Target, the plasmid maintenance system killer protein: MTKRDTKSIASFKCKKTEQIFNRNSVPKFQAIEKAALRKLDQISVSKDLNDLRTPPGNKLHPLSGDRKGQHAIKINDQWRVCFTWEDDQAHGVEIIDYH

Starting antibody Fv: VH: QVQLQQSDAELVKPGASVKISCKASGYTFTNYKMHWVKQKPEQGLEWIGYIDPKYGSTKYNEKFKGKATLTADKSSSTAYMQLNSLTSEDSAVYFCKMNDRGYWGQGTTLTVSS VL: DIVMTQSQKFMSTSLGNRVSVTCKASQNVLDQVAWFQQKPGQSPKTLIYSASTRQSGVPDRFTGSGSGTDFTLTINNVQSEDLAEYFCQQYFSKPYTFGGGTKLEIK

The site centres on the target's acidic Glu86, Asp87 and Asp88, where a strand turns into a loop. Nearby lie Lys47, Asp48, a helix carrying Leu49 and Asn50, a patch formed by Leu60, Pro62 and His71, and the N-terminal tail.

H: and L: mark the antibody's heavy and light chains, each numbered sequentially, and unprefixed residues are the target's. All structures and binding outcomes here come from computation, not measurement.

## Variant 1: H:57, L:30, L:94

H:Ser57, with no stable contact, goes to Gly, and L:Leu30, resting on Leu60, to Met. L:Lys94, which salt-bridges Asp88 and hydrogen-bonds with Lys47 and Asp48, goes to Arg.

The predicted effect is negative. Gly grazes Arg4, Met extends to His61 and Pro62, and Arg keeps the lysine's bonds, so the contacts do not explain the decline.

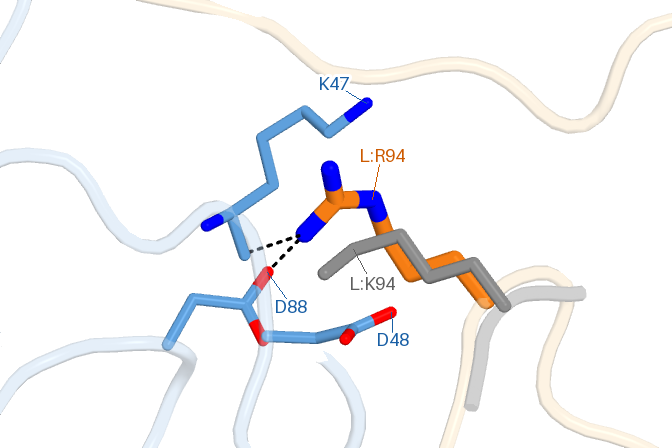
L:Lys94 to Arg near Lys47, Asp48 and Asp88, with the old side chain gray, the new one orange and the target blue. In every panel, a dashed line is a polar contact in that particular model; the discussion ignores those that don't recur across predictions.

## Variant 2: H:100, L:94

H:Asp100 in CDR-H3 hydrogen-bonds to Asp87 despite the negative charge there and on Glu86. It becomes Lys, while L:Lys94, the partner of Asp88, becomes Phe.

This variant is predicted to bind worse. The new lysine pairs with Asp88 and Phe lies against Lys47 and Asp48, but H:100, H:Lys33 and H:His35 all release Asp87. A relocated salt bridge probably cannot repay that loss.

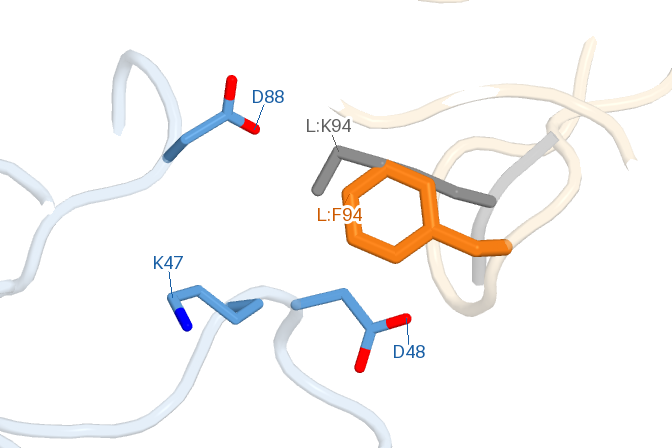
L:Lys94 to Phe, with Lys47, Asp48 and Asp88.

## Variant 3: H:33, H:55, H:56, H:100

H:Lys33 goes to Arg and H:Asp100 to Gln, both at Asp87. H:Tyr55 to Trp and H:Gly56 to Tyr change residues that meet Lys3.

Predicted binding is about the same. Arg adds Gln89, Trp leans on Arg4, and Tyr finds no partner. Gln removes the charge repulsion but keeps only a backbone bond to Asp87, so gains and losses may cancel.

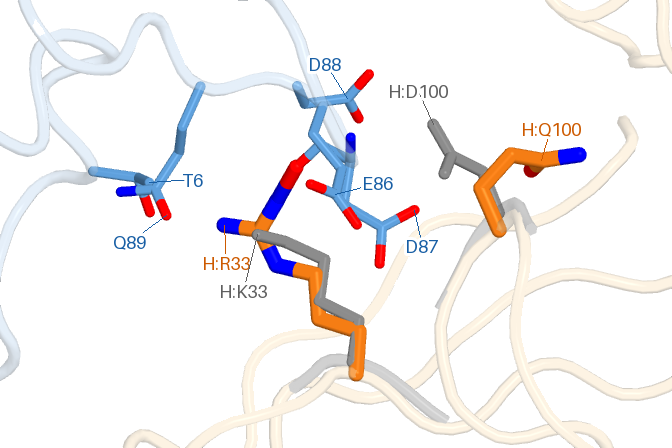
H:Lys33 to Arg and H:Asp100 to Gln, with Glu86, Asp87, Asp88 and Gln89.

## Variant 4: H:100, L:30, L:94

The mutations are H:Asp100 to Leu at Asp87, L:Leu30 to Gly at Leu60, and L:Lys94 to Pro at Asp88.

They are predicted to impair binding severely. Leu stays on Asp87, but Gly and Pro lose touch with the target and the pose shifts. Removing a hydrophobic contact and a salt bridge together likely loosens the light chain.

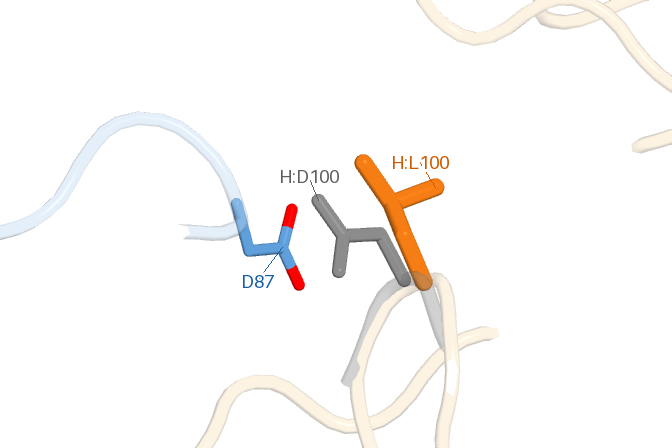
H:Asp100 to Leu beside Asp87, with the old binder laid onto the new pose.

## Variant 5: H:57, L:93

H:Ser57, which has no regular partner, becomes Ala. L:Ser93, hydrogen-bonded to Asn50, becomes Arg.

The predicted effect is neutral. Ala brushes the tail, and Arg still lies against Asn50 without the hydrogen bond, suggesting that this bond is dispensable.

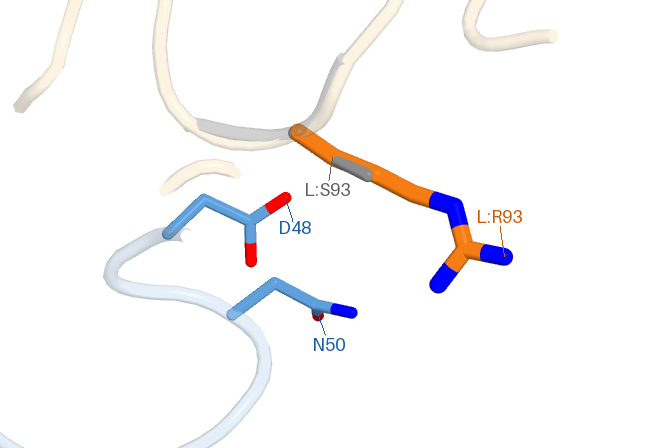
L:Ser93 to Arg beside Asp48 and Asn50.

## Variant 6: H:32, H:56, L:31, L:93

H:Tyr32 goes to Arg and H:Gly56 to Gln; they only skim Glu86 and Lys3, respectively. L:Asp31, touching Pro62 and bonded to His71, goes to Tyr, and L:Ser93, at Asn50, to His.

The set is predicted to impair binding, although Arg pairs with Glu86, His bonds to Asp48 and Asn50, and Tyr spreads across the Pro62 patch. Lost hydrogen bonds, from L:31 to His71 and L:Ser52 to Lys68, may outweigh the added contact.

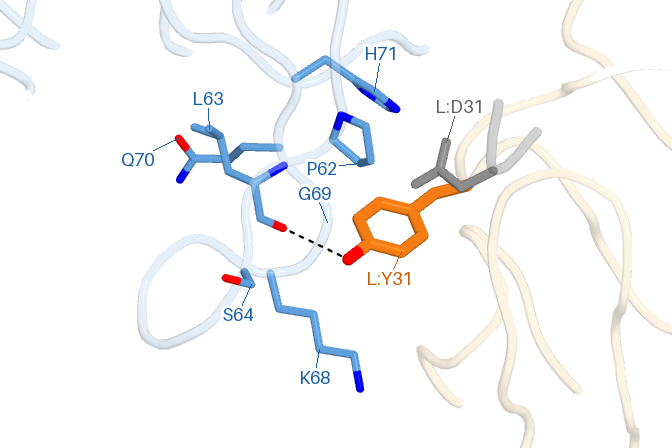
L:Asp31 to Tyr among Pro62, Leu63, Lys68, Gly69 and His71.

## Variant 7: H:33, L:93, L:94

H:Lys33, on Asp87, becomes Tyr; L:Ser93, on Asn50, becomes Asn; and L:Lys94, paired with Asp88, becomes Gly.

The predicted effect is strongly negative, and no reliable pose emerges. A plausible cause is stripping two positive charges from beside the acidic loop.

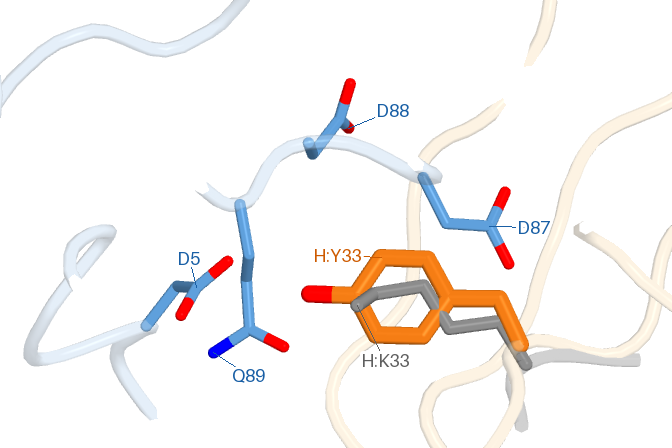
H:Lys33 to Tyr near Asp87 and Asp88, with the variant laid onto the earlier pose.

## Variant 8: H:33, L:94, L:96

Arg replaces H:Lys33, at Asp87, as well as L:Lys94 and L:Tyr96, which meet Asp88 through a salt bridge and a hydrogen bond, respectively.

This variant is predicted to bind better and becomes the running best, with all three arginines carried forward. Both light-chain arginines salt-bridge Asp88, H:Arg33 reaches Gln89, and H:Arg101 pairs with Glu86. The extra positive charge at L:96 is an appealing explanation, though it is not tested alone.

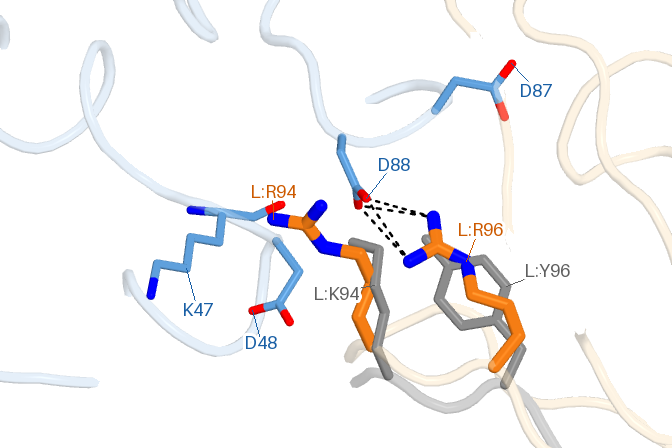
L:Lys94 to Arg and L:Tyr96 to Arg, with Lys47, Asp48, Asp87 and Asp88.

## Variant 9: L:32, L:93, L:96

L:Gln32, against Leu49, goes to Arg. His replaces both L:Ser93, bonded to Asp48 and Asn50, and L:Arg96, paired with Asp88.

Binding is predicted to be much worse, with no trustworthy pose. Mostly uncharged, His is a poor substitute in a salt bridge, and Arg may crowd Leu49.

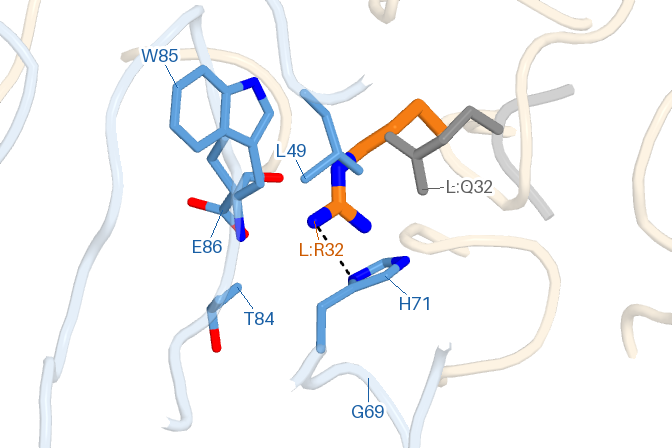
L:Gln32 to Arg near Leu49, His71 and Trp85.

## Variant 10: H:32, L:30

H:Tyr32, at the fringe of Glu86, becomes Ile, and L:Leu30, on Leu60, becomes Trp.

The pair is predicted to impair binding sharply, and the complex cannot be placed with confidence. Trp may be too bulky for the patch, or Ile may disturb CDR-H1.

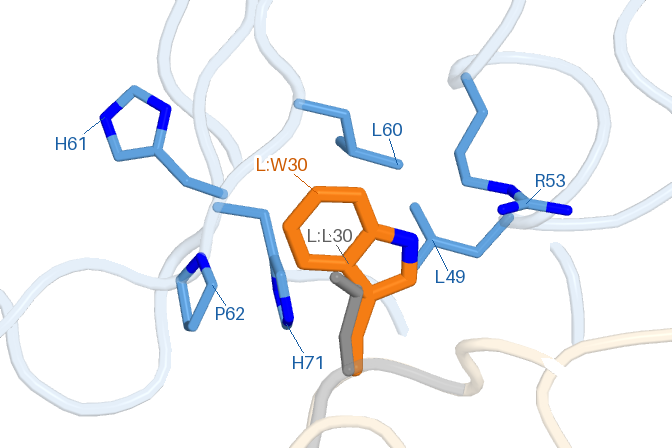
L:Leu30 to Trp near Leu60, Pro62 and His71, with the variant laid onto the earlier pose.

## Variant 11: H:57, H:100, L:30, L:91

H:Ser57, grazing Thr6, goes to Gly, and H:Asp100, still beside Asp87, to His. L:Leu30, on Leu60, goes to Met, and L:Tyr91, with no lasting contact, to Thr.

The predicted effect is positive, and all four join the running best. Met spans Leu60, His61 and Pro62, His removes a negative charge facing the acidic loop, and Thr just reaches Asp88. H:Lys59 takes over the L:Arg94 salt bridge to Asp88. Since the same Gly and Met appear in variant 1, the gain may depend on His, Thr or the inherited arginines.

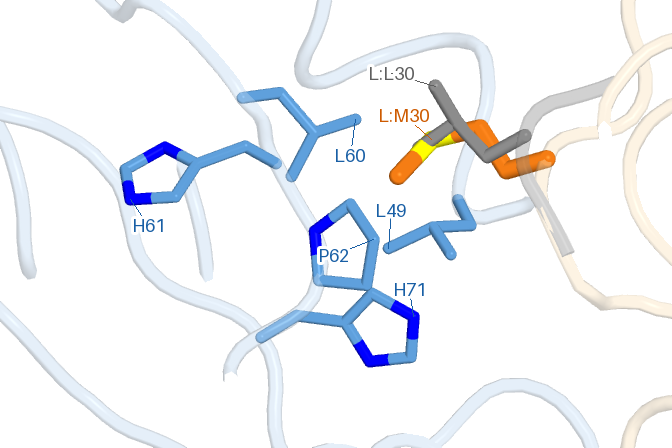
L:Leu30 to Met against Leu60, His61 and Pro62.

## Variant 12: L:32, L:94

L:Gln32, on Leu49, becomes Glu. L:Arg94, now salt-bridged to Asp48 and Asp51, becomes Leu.

The variant is predicted to bind worse. Glu keeps Leu49 and Leu keeps the backbone bond to Asp48, but the salt bridges vanish. Both mutations make the binder more negative, which probably suits this site poorly.

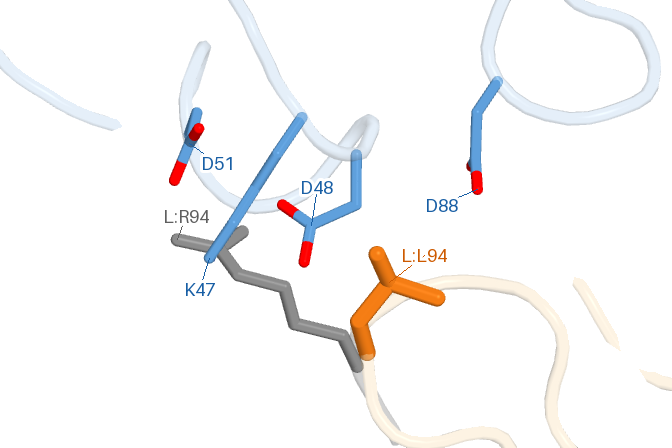
L:Arg94 to Leu, with Lys47, Asp48, Asp51 and Asp88.

## Variant 13: H:56, H:58, L:52

H:Gly56 goes to Ala and H:Thr58 to Leu, neither starting with a stable contact. L:Ser52, just within reach of Lys68, goes to Arg.

Predicted binding hardly moves. Leu grazes Thr2 and the others engage nothing consistently, as might be expected at the rim of an interface.

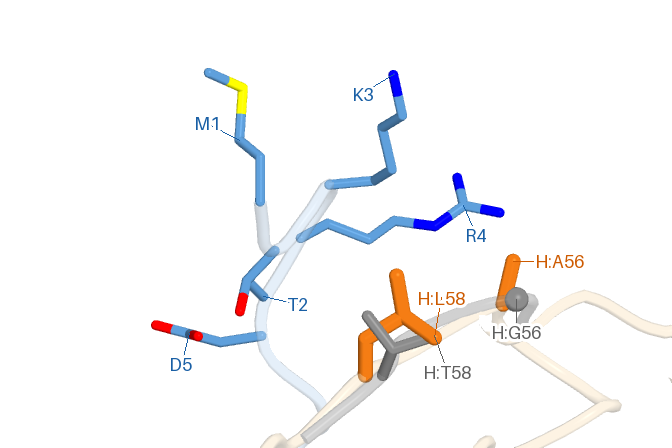
H:Thr58 to Leu and H:Gly56 to Ala beside the tail from Met1 to Asp5.

## Variant 14: L:31, L:93

L:Asp31, hydrogen-bonded to His71, becomes Ser, and L:Ser93, bonded to Asn50, becomes Gly.

The predicted effect is heavily negative. Both contacts disappear and the pose shifts. Ser may be too short to reach His71, while Gly offers Asn50 no side chain and may loosen CDR-L3.

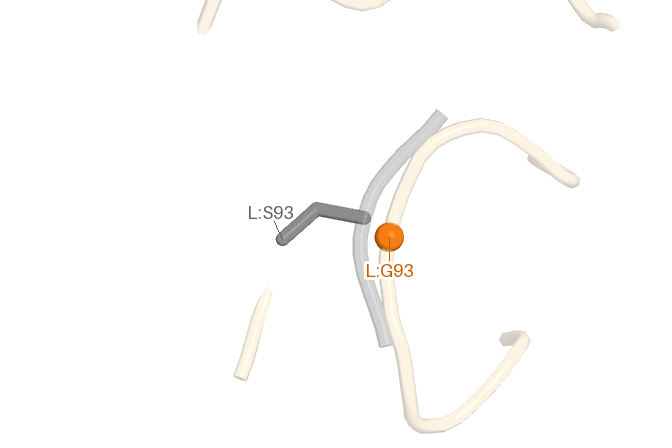
L:Ser93 to Gly, with the old binder laid onto the new pose and no target residue close enough to draw.

## Variant 15: L:30, L:92

L:Met30, on the Leu60 patch, goes to Val. L:Phe92, which lies against Leu49, Asn50 and Arg53 and makes backbone bonds to that helix, goes to Lys.

These mutations are predicted to impair binding greatly. The antibody adopts a different pose, with Val on Leu49 and Lys at Asp48, Asp87 and Asp88. The original hydrophobic side chains likely help fix its orientation.

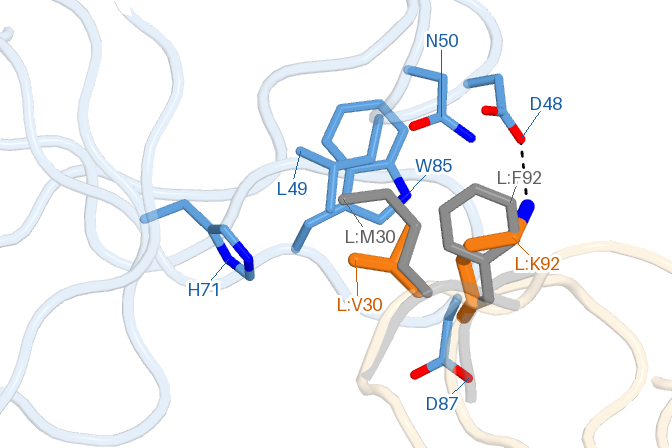
L:Phe92 to Lys and L:Met30 to Val near Asp48, Leu49 and Asp87, with the old binder laid onto the new pose.

## Variant 16: H:55, H:58, H:99

H:Tyr55, on Arg4, becomes Phe; H:Thr58, without a partner, becomes Lys; and H:Asn99, against Asp87, becomes Pro.

The predicted effect is roughly neutral. Phe covers Arg4 through Thr6, Lys skims Asp5, and Pro touches both Asp87 and Asp88. H:Arg33 leaves Asp87 and approaches the like-charged Lys47, perhaps offsetting those gains.

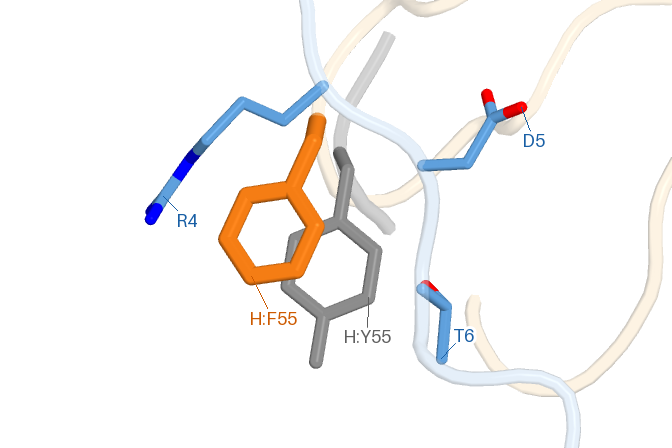
H:Tyr55 to Phe along Arg4, Asp5 and Thr6, with the old binder laid onto the new pose.

## Variant 17: H:101, L:92, L:96

H:Arg101, paired with Glu86, goes to Glu, and L:Phe92, on the helix, to Met. L:Arg96, now bridging Asp87 and Asp88, goes to Gly.

This variant is predicted to bind far worse and yields no dependable pose. Reversing one charge and deleting another at the acidic loop is the likely cause, though losing the aromatic ring may contribute.

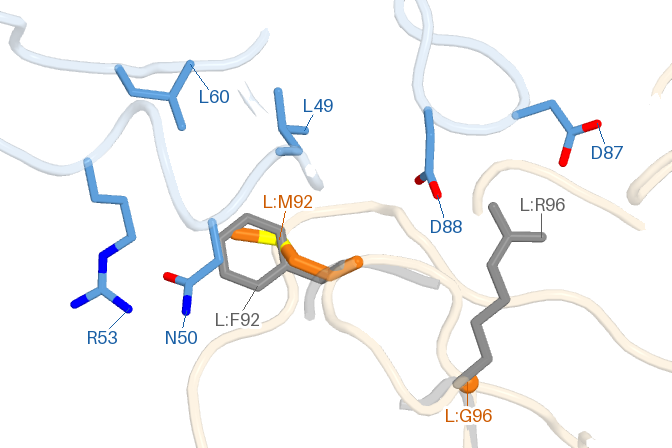
L:Phe92 to Met and L:Arg96 to Gly near Leu49, Asn50, Asp87 and Asp88, with the variant laid onto the earlier pose.

## Variant 18: H:50, L:31

H:Tyr50, which touches and hydrogen-bonds to Asp88, becomes Ser. L:Asp31, bonded to His71, becomes Asn.

The pair is predicted to improve binding, and both mutations are kept. Asn preserves the His71 bond without a negative charge. Ser makes no stable contact, but the space it frees may be what lets H:Arg33 leave Asp87, settle against Asp88 and salt-bridge Asp5.

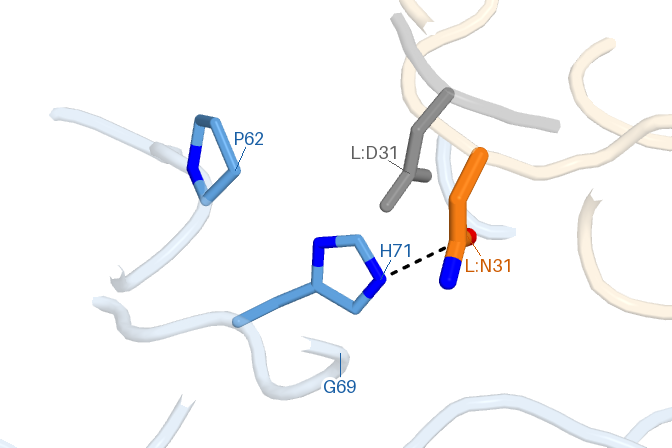
L:Asp31 to Asn beside Pro62, Gly69 and His71.

## What this target wants

Variant 18 is the overall best: VH: QVQLQQSDAELVKPGASVKISCKASGYTFTNYRMHWVKQKPEQGLEWIGSIDPKYGGTKYNEKFKGKATLTADKSSSTAYMQLNSLTSEDSAVYFCKMNHRGYWGQGTTLTVSS VL: DIVMTQSQKFMSTSLGNRVSVTCKASQNVMNQVAWFQQKPGQSPKTLIYSASTRQSGVPDRFTGSGSGTDFTLTINNVQSEDLAEYFCQQTFSRPRTFGGGTKLEIK

It combines the mutations of variants 8, 11 and 18, has a confidently modelled interface, and is predicted to bind far better than the start.

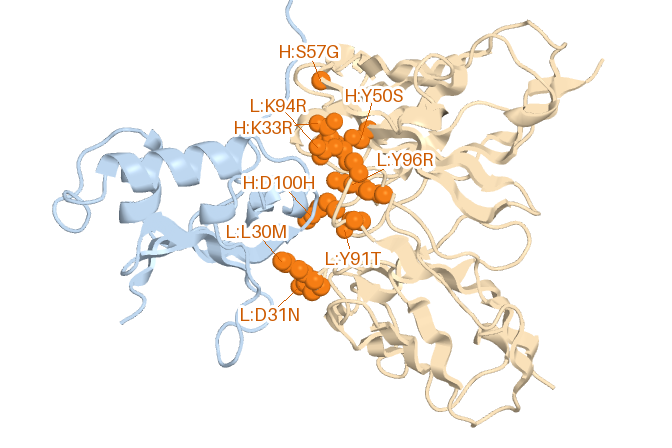
The final complex, with the target pale blue, the binder pale orange and side chains that differ from the start as orange spheres.

The predictions favor positive charges and hydrogen-bond donors facing the target's aspartates. L:Arg96 pairs with Asp88, supported by H:His35 and H:Asn99. L:Arg94 pairs with Asp48 and Asp51, H:Arg33 pairs with Asp5, and H:His100 bonds to Asp87.

Beside these charges, they favor an aromatic L:Phe92 on the Leu49 helix, a flexible hydrophobic L:Met30 on Leu60 and Pro62, and a polar L:Asn31 that reaches His71. Small residues at H:50 and H:57 accompany a CDR-H2 that lies along the tail, while H:56 and H:58 seem tolerant.

They disfavor uncharged residues at L:94, His or Gly at L:96, added acids near the acidic loop, very small or bulky residues at L:30, and replacing L:Phe92. Every variant combines mutations, so these preferences are inferences from patterns across the run.